A minibinder against a bacterial HTH AsnC-type domain protein

The starting design is a mostly helical minibinder of 93 residues. It lays a short strand alongside a strand of its target, a bacterial HTH AsnC-type domain-containing protein, and rests its third helix against a neighboring target helix.

Target sequence: MDAKLRLDAIGRTLVLALQENARASYAELGRLVGLSPPAVAERVKRLEDQGVIKGFRAEVDRGRLGYGMSAFVRLRCRAETFPAVEAFARTVTEVVECHEVAGEDAYVFKVVARSIQHLDEILLRLAAFGATTSSLILSSPVAGRVLPPAGE

Starting design: SELREQMRELAEQMFPYMRKLRKLIKENLGMDIEFNEEALLRHPEGAKNIAQLMRSQAERLLSRIEEARETVAELSPLIDRFAAVEEEYRRQN

Here is the predicted structure of the unmutated complex.
């Protein structure tokens, strides 16, 4: 673990609070950590510059956007196809996650789709790279968990 | 509810067919859709979704078989003609 990324008590509190509510004002955060709003802004800027906070974006329910189907897809393929697989993942918006893994399957994808037909189309495109094993997601009891900074 | 129980019963009736299609699709397309029947009884709409996906993939297999059947129908008379010409050539040589 890189010691340069250790957080003091104020940084730890800001990271937790912003994960819970990114719309918290710097005035509210300042009352929480005992700093002025400009001082909070400076601290948040540093957290961003250090890469601790990677950015801010709205969290949306993909089902309400019309993507009611999702699946994990494991892909076994030859190493020479990895660049094409990664290019596919970077350009196809329905691929919401793509991970190279250490197991016998080279990649694990999380895909979303508007319908069964749409999901089948995505799976067919993945199958062009190699053998696939798909697990349709039935429910997601935990997704997007907020985490405190580890350790001290 | 009565309707949710009916959905579970239908899911259970679909499982033998889903197991058969899973094998055929995996063997012929290299695509596997795994499922746990007990989990699908808790979520019978998932059984429907998986069955619909398997149906779509199986229809692709049927289309490939039909294309092969059509190709064989075109090729067969050429094979027969070749065999006839070859036989006549051997008689003359």
């Amino acid at each position: 673990m890189d010691a340069k990324l250790r957080l003091d008590a104020i940084g730890r509190t800001l990271v937790l609070a912003l994960q819970e509510n990114a719309r918290a004002s710097y005035a509210e955060l300042g009352r929480l950590v005992g700093l002025s709003p400009p001082a909070v802004a400076e601290r948040v800027k540093r957290l961003e510059d250090q890469g601790v906070i990677k950015g801010f974006r709205a969290e949306v329910d993909r089902g309400r956007l019309g993507y009611g189907m999702s699946a994990f897809v494991r892909l076994r393929c030859r190493a020479e196809t990895f660049p094409a697989v990664e290019a596919f993942a970077r350009t196809v918006t329905e691929v919401v996650e793509c991970h190279e893994v250490a197991g016998e399957d080279a990649y694990v994808f999380k895909v979303v789709a508007r319908s069964i037909q749409h999901l089948d189309e995505i799976l067919l495109r993945l199958a062009a790279f190699g053998a696939t094993t798909s697990s349709l997601i039935l429910s997601s009891p935990v997704a997007g968990r907020v985490l405190p900074p580890a350790g001290e | 509810s009565e309707l949710r129980e009916q959905m579970r019963e239908l899911a259970e009736q679909m499982f033998p067919y889903m197991r058969k299609l899973r094998k055929l699709i995996k063997e012929n397309l290299g695509m596997d859709i795994e499922f746990n029947e007990e989990a699908l009884l808790r979520h019978p709409e998932g059984a429907k979704n998986i069955a619909q996906l398997m149906r779509s993939q199986a229809e692709r297999l049927l289309s490939r078989i039909e294309e092969a059947r059509e190709t064989v129908a075109e090729l067969s008379p050429l094979i027969d003609r070749f065999a006839a010409v070859e036989e006549e050539y051997r008689r003359q040589n």

All structures and effects on binding described here are computed, judged from a predicted interface rather than measured.

The binder's Gly30, Asp32 and Glu34 form backbone hydrogen bonds along the target strand at Thr132 and Ser134, and Glu34 also makes a salt bridge to target Arg74. Binder Met31, Asn49, Gln52 and Leu53 cover a largely nonpolar face of the target helix, whose Asp120 pairs with binder Ser56 and Arg60. Nearby, binder Ile50 meets target Leu136, while binder Leu40 and His43 lie against target Leu138. Each variant is made from the parent sequence, meaning the best design so far, and all mutations are in the binder.

The first variant is E12R + M31R. Glu12 has no steady contact with the target, whereas Met31 rests on target Leu123 and Ala127. Predicted binding is reduced, and the starting design remains the parent. Arg31 keeps the Ala127 contact but trades Leu123 for Leu124, with no salt bridge. An unpaired charge on a nonpolar patch may be costly, although E12R could also contribute.

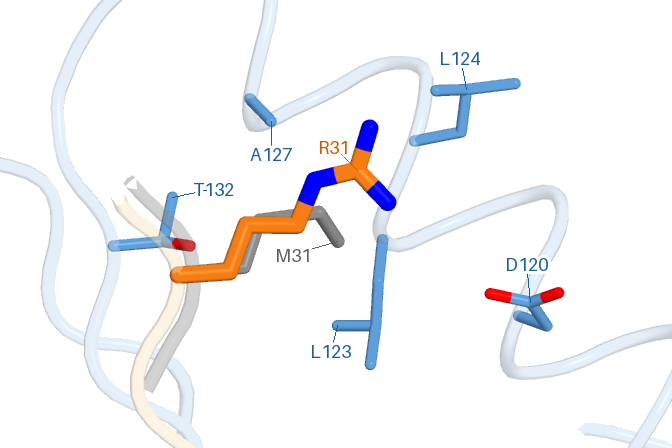
M31R, with the old side chain in gray, the new one in orange, and target residues including Asp120, Leu123, Leu124 and Ala127 in blue. Here and below, any dashes link polar atoms that lie close in one sampled model; the text goes by what most predictions agree on, which may be fewer bonds.

M31K + Q52E + I65E changes the same methionine, along with Gln52, which touches target Ile116, and Ile65, in a loop off the interface. Computed binding goes up, and this becomes the parent sequence. Lys31 touches only target Ala127, Glu52 stays against Ile116, and Glu65 makes no steady contact. These contacts do not explain the gain.

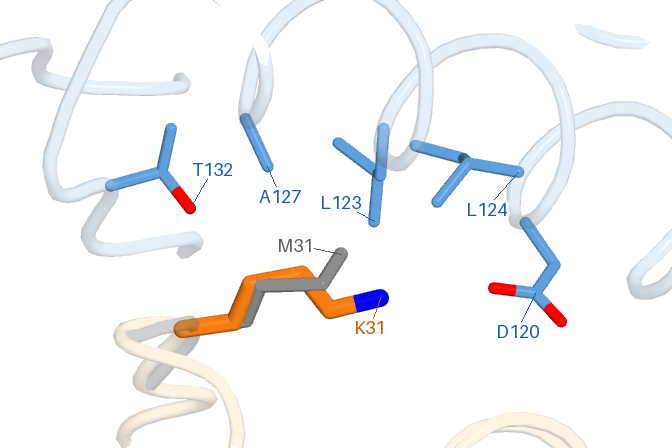
M31K beside target Leu123, Leu124 and Ala127.

In E34Q + N49E, one mutation replaces the glutamate that pairs with target Arg74 and hydrogen bonds to Ser134 and Ser135, and the other replaces the asparagine lying on target Met69 and Ile116. Predicted binding is greatly reduced, and the variant is dropped. The binder can no longer be placed reliably. Removing a salt bridge and bringing a charge to a nonpolar surface are both plausible causes.

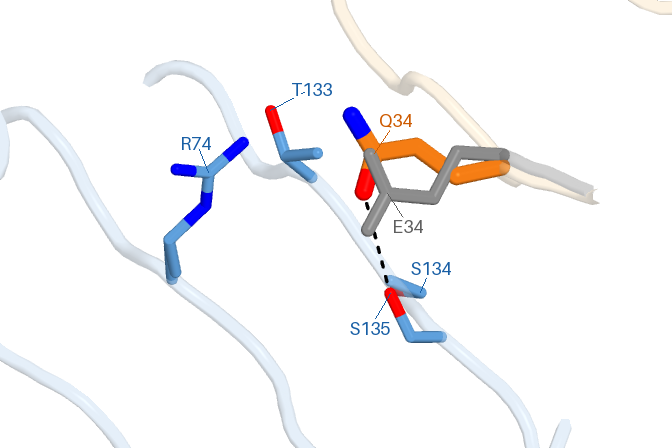
E34Q with target Arg74, Thr133, Ser134 and Ser135.

I33H + H43L + R60Y alters Ile33, which grazes target Ser134 and Leu136, His43, which leans on target Leu138, and Arg60, the partner of target Asp120. Computed binding falls steeply, so the parent stands. No dependable bound arrangement emerges. Tyrosine cannot replace arginine's charge, which may matter, but the other mutations cannot be excluded.

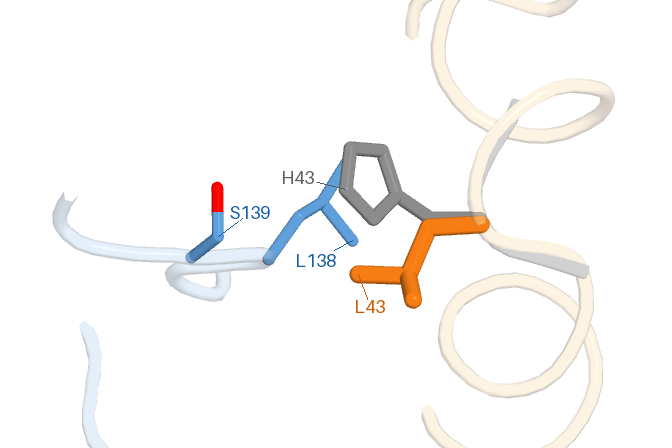
H43L near target Leu138 and Ser139, with the variant laid onto the parent's pose.

G30Q + D32L + R60H also replaces Arg60, together with Gly30 and Asp32, whose backbones bond to the target strand. The result is a large reduction in predicted binding, and nothing is kept. The backbone bonds survive and Leu32 still touches target Thr133, but His60 has no steady contact. The lost salt bridge to Asp120 is the most visible explanation, though it is not tested alone.

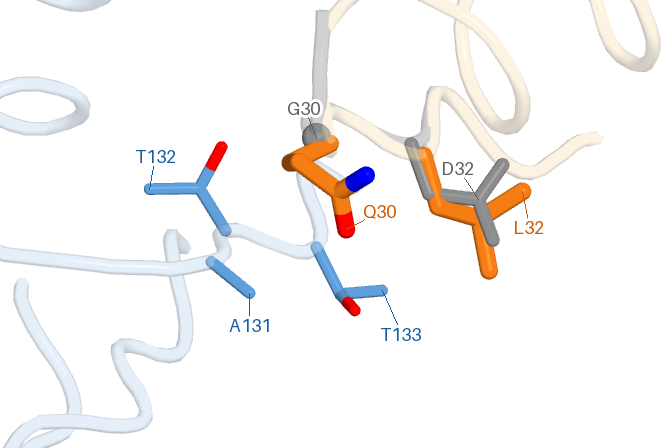
D32L and G30Q alongside target Ala131, Thr132 and Thr133.

K31R + D32F + N49K changes the residues that touch, respectively, target Ala127, the target strand around Thr133, and target Met69 and Ile116. Computed binding goes down, leaving the parent in place. Yet Arg31 gains a salt bridge to target Asp120 and contact with Leu124, Phe32 preserves the strand pairing, and Lys49 extends to target Leu136. The cost may lie in lysine's charge among nonpolar groups or in the loss of aspartate at position 32.

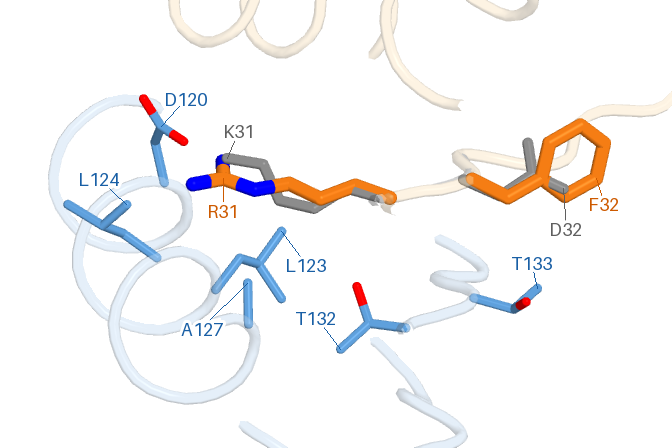
K31R and D32F with target Asp120, Leu124, Ala127 and Thr133.

E34H + G46L + E52L involves the partner of target Arg74, a glycine just brushing target Leu138, and the glutamate on target Ile116. Predicted binding is sharply reduced, and the variant is set aside. Its position on the target is uncertain. Histidine would be a poor partner for arginine, and leucine may crowd the space that glycine leaves open.

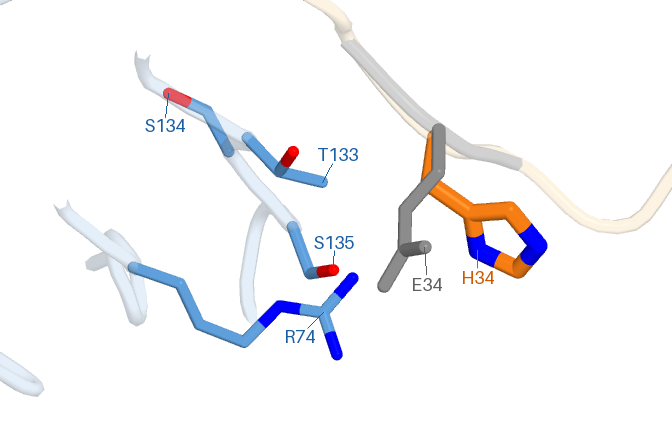
E34H with target Arg74 and the stretch from Thr133 to Ser135.

I33E + R60Y returns to the isoleucine that skims target Ser134 and Leu136 and the arginine paired with target Asp120. Computed binding drops far below that of the parent, which is retained. With no trustworthy pose, the cause can only be guessed: the salt bridge is forfeited, and a carboxylate would sit close to target leucines.

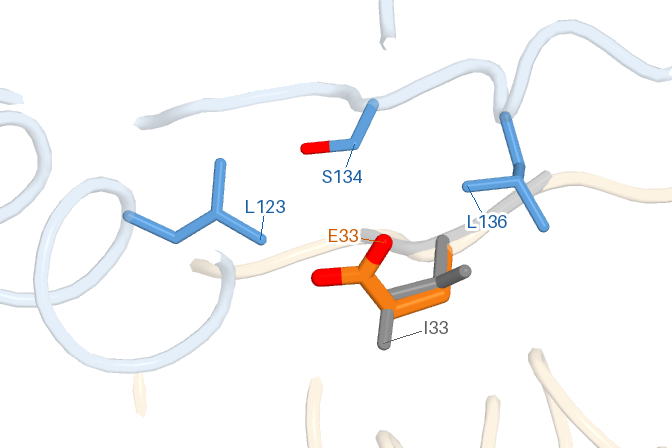
I33E among target Leu123, Ser134 and Leu136.

In K31Y + G46L + I50V, the original lysine touches target Ala127, the glycine grazes target Leu138, and the isoleucine sits on target Leu136. Predicted binding is much reduced, and the mutations are discarded. Tyr31 adds contact with target Leu124, Leu46 presses on Leu138 and Val50 still reaches Leu136, but binder Gly30 loses its backbone bond to target Thr132. The bulkier side chains may pry at the strand pairing.

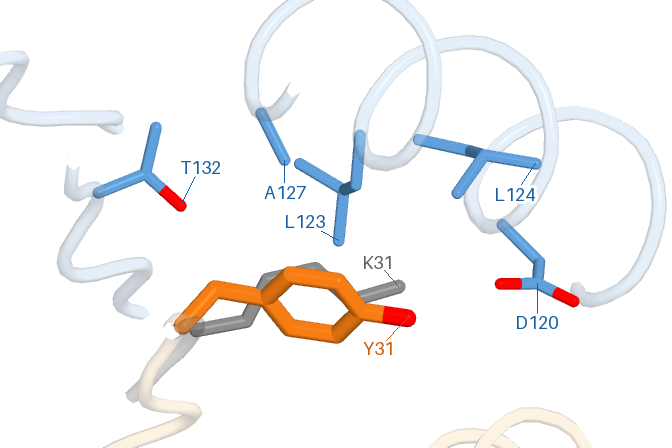
K31Y beside target Leu124, Ala127 and Thr132.

D32Y + H43L + L53Y replaces the strand-pairing Asp32, the histidine on target Leu138, and Leu53, which nestles among target Ile116, Asp120 and Leu123. Computed binding goes down heavily, so the parent carries on. The model finds no convincing placement. Tyrosine may be too large for the leucine's niche, although the other two positions were also changed in earlier variants that lost ground.

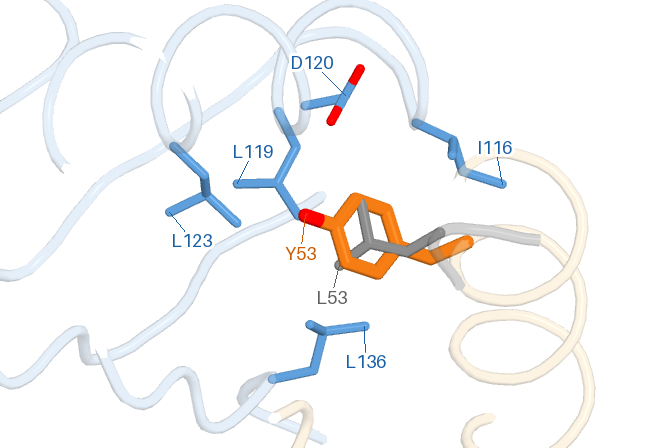
L53Y among target Ile116, Leu119, Asp120, Leu123 and Leu136.

K31R + E52Q exchanges the lysine on target Ala127 for arginine and restores the original glutamine against target Ile116. Predicted binding is improved, making this the new parent sequence. Arg31 forms a salt bridge with target Asp120 and lies across Leu124 and Ala127, while Gln52 keeps the Ile116 contact. Arginine seems suited to spanning this nonpolar surface to reach the acid, but removing the negative charge at position 52 may help too. Earlier variants show that Arg31 does not guarantee a gain.

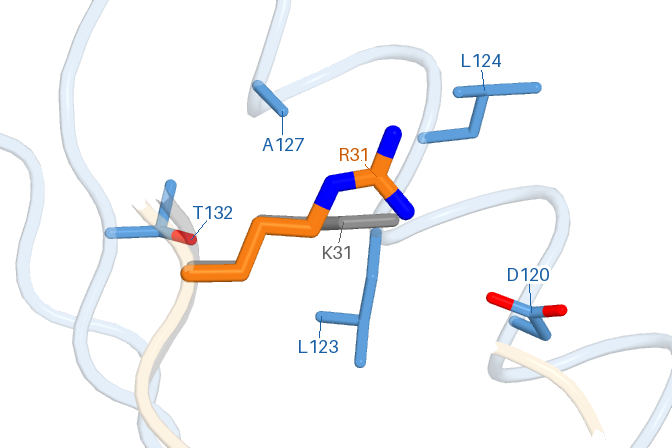
K31R with target Asp120, Leu124 and Ala127.

I25G + I50T alters Ile25, in the first helix with no steady target contact, and Ile50, which rests on target Leu136. Computed binding goes down, and neither mutation is adopted. Thr50 hardly reaches Leu136, although binder Arg31 picks up contact with target Leu123. The smaller, polar threonine probably covers the leucine less well, and glycine may loosen the binder's helix.

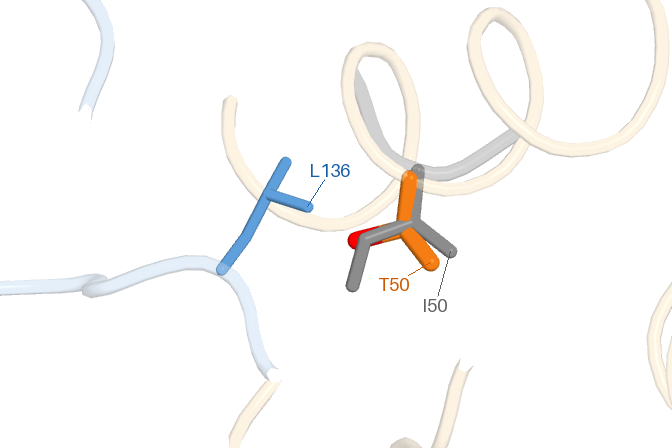
I50T next to target Leu136.

Of the residues changed in K23R + S56Q + A84V, only Ser56 steadily engages the target, through a hydrogen bond to Asp120. Predicted binding is essentially unchanged, and the parent is kept. Gln56 touches Asp120 without that bond, which may be dispensable when binder Arg31 and Arg60 already pair with the acid.

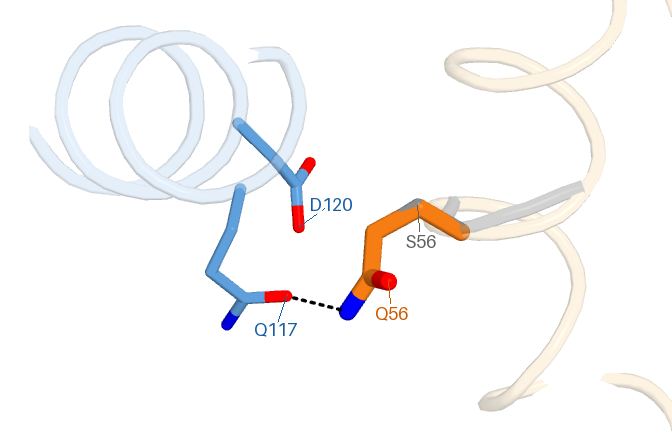
S56Q near target Gln117 and Asp120.

L40H + N49V replaces the leucine against target Leu138 and the asparagine against target Met69 and Ile116. The variant shows reduced predicted binding and is not carried forward. Val49 adds contact with target Leu136, but His40 loses hold of Leu138, and binder Glu34 fits less closely against target Ser135. The nonpolar contact lost at position 40 may outweigh anything valine offers.

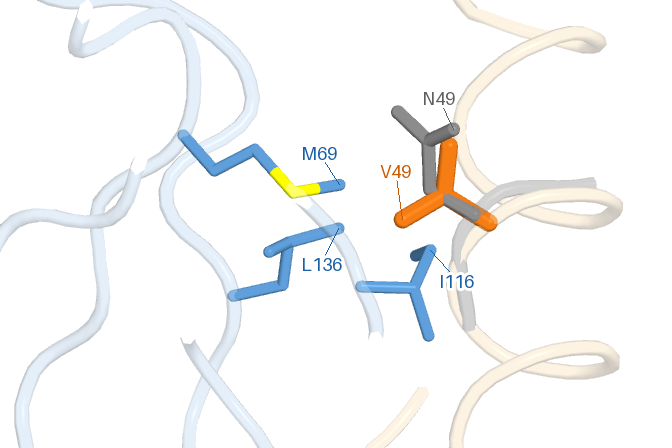
N49V with target Met69, Ile116 and Leu136.

D32I + S56T + Q57E changes Asp32 on the paired strand, Ser56 at target Asp120, and Gln57, which lightly touches target Asp120 and Leu123. Computed binding falls a long way, and the parent stays. Ile32 keeps the strand contacts, but binder Gly30 loses its bond to target Thr132, Thr56 meets Asp120 without a hydrogen bond, and Glu57 brings a negative charge close to that same aspartate. Repulsion is a likely contributor.

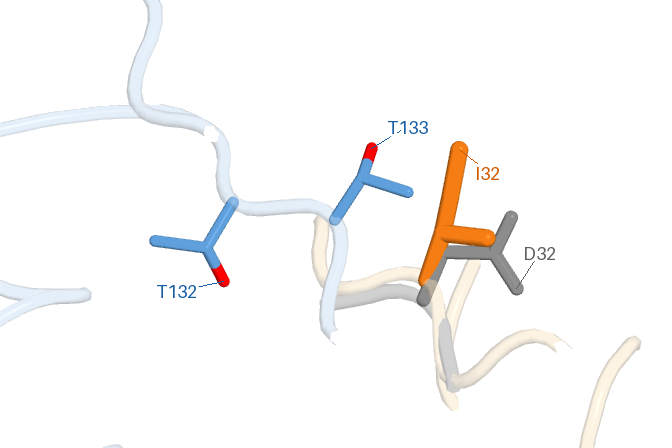
D32I alongside target Thr132 and Thr133.

K20V + S56Q combines a change at Lys20, off the interface, with replacement of the serine bonded to target Asp120. Predicted binding stays about level, so the parent is not replaced. Gln56 again simply rests against Asp120, supporting the idea that the serine's hydrogen bond adds little here.

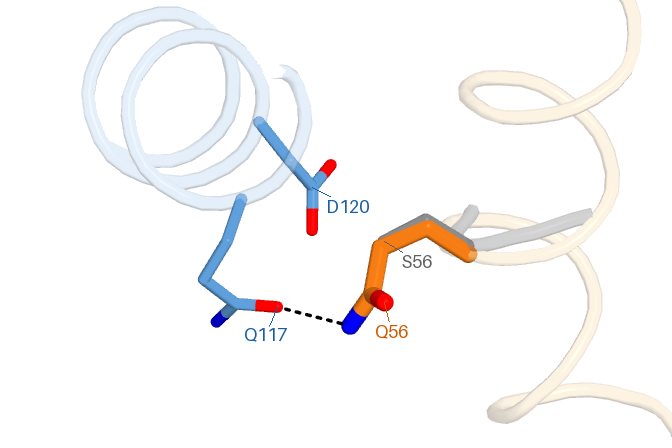
S56Q beside target Gln117 and Asp120.

The best design overall is the parent sequence established by K31R + E52Q. It differs from the start by M31R + I65E, its interface is modelled with confidence, and its predicted binding is greatly improved over the starting design.

Final design: SELREQMRELAEQMFPYMRKLRKLIKENLGRDIEFNEEALLRHPEGAKNIAQLMRSQAERLLSREEEARETVAELSPLIDRFAAVEEEYRRQN

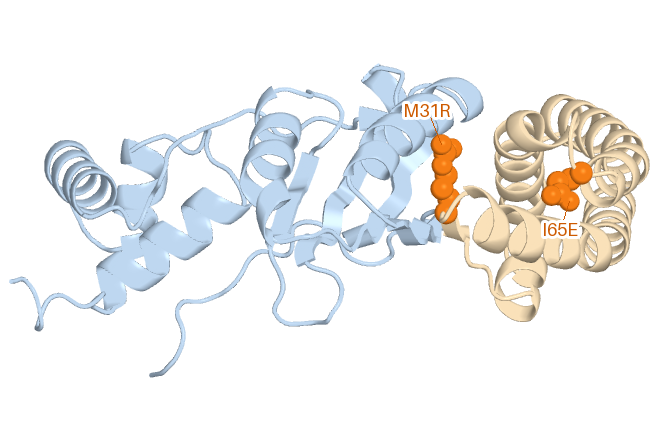
The final complex, with the target in pale blue, the binder in pale orange, and the side chains changed by M31R + I65E as orange spheres.

The predictions favor a binder that pairs its backbone with target Thr132 and Ser134 and answers the charges on either side. In this scaffold that means Gly30 and Asp32 along the target strand, glutamate at 34 for target Arg74, and arginines at 31 and 60 for target Asp120. They also favor aliphatic side chains on the nonpolar surface: Leu53 between target Ile116 and Leu123, Ile50 on target Leu136, and Leu40, alongside His43, on target Leu138. Binder position 56 accepts serine or glutamine.

Because the mutations come in groups, the cautions are inferences. The predictions argue against a charge at binder position 49, an acid at 57, polar replacements at 33, 40 or 50, hydrophobic replacements at 32, and added bulk at 46 or 53. Above all, they favor keeping the strand pairing and salt bridges intact over merely adding contacts.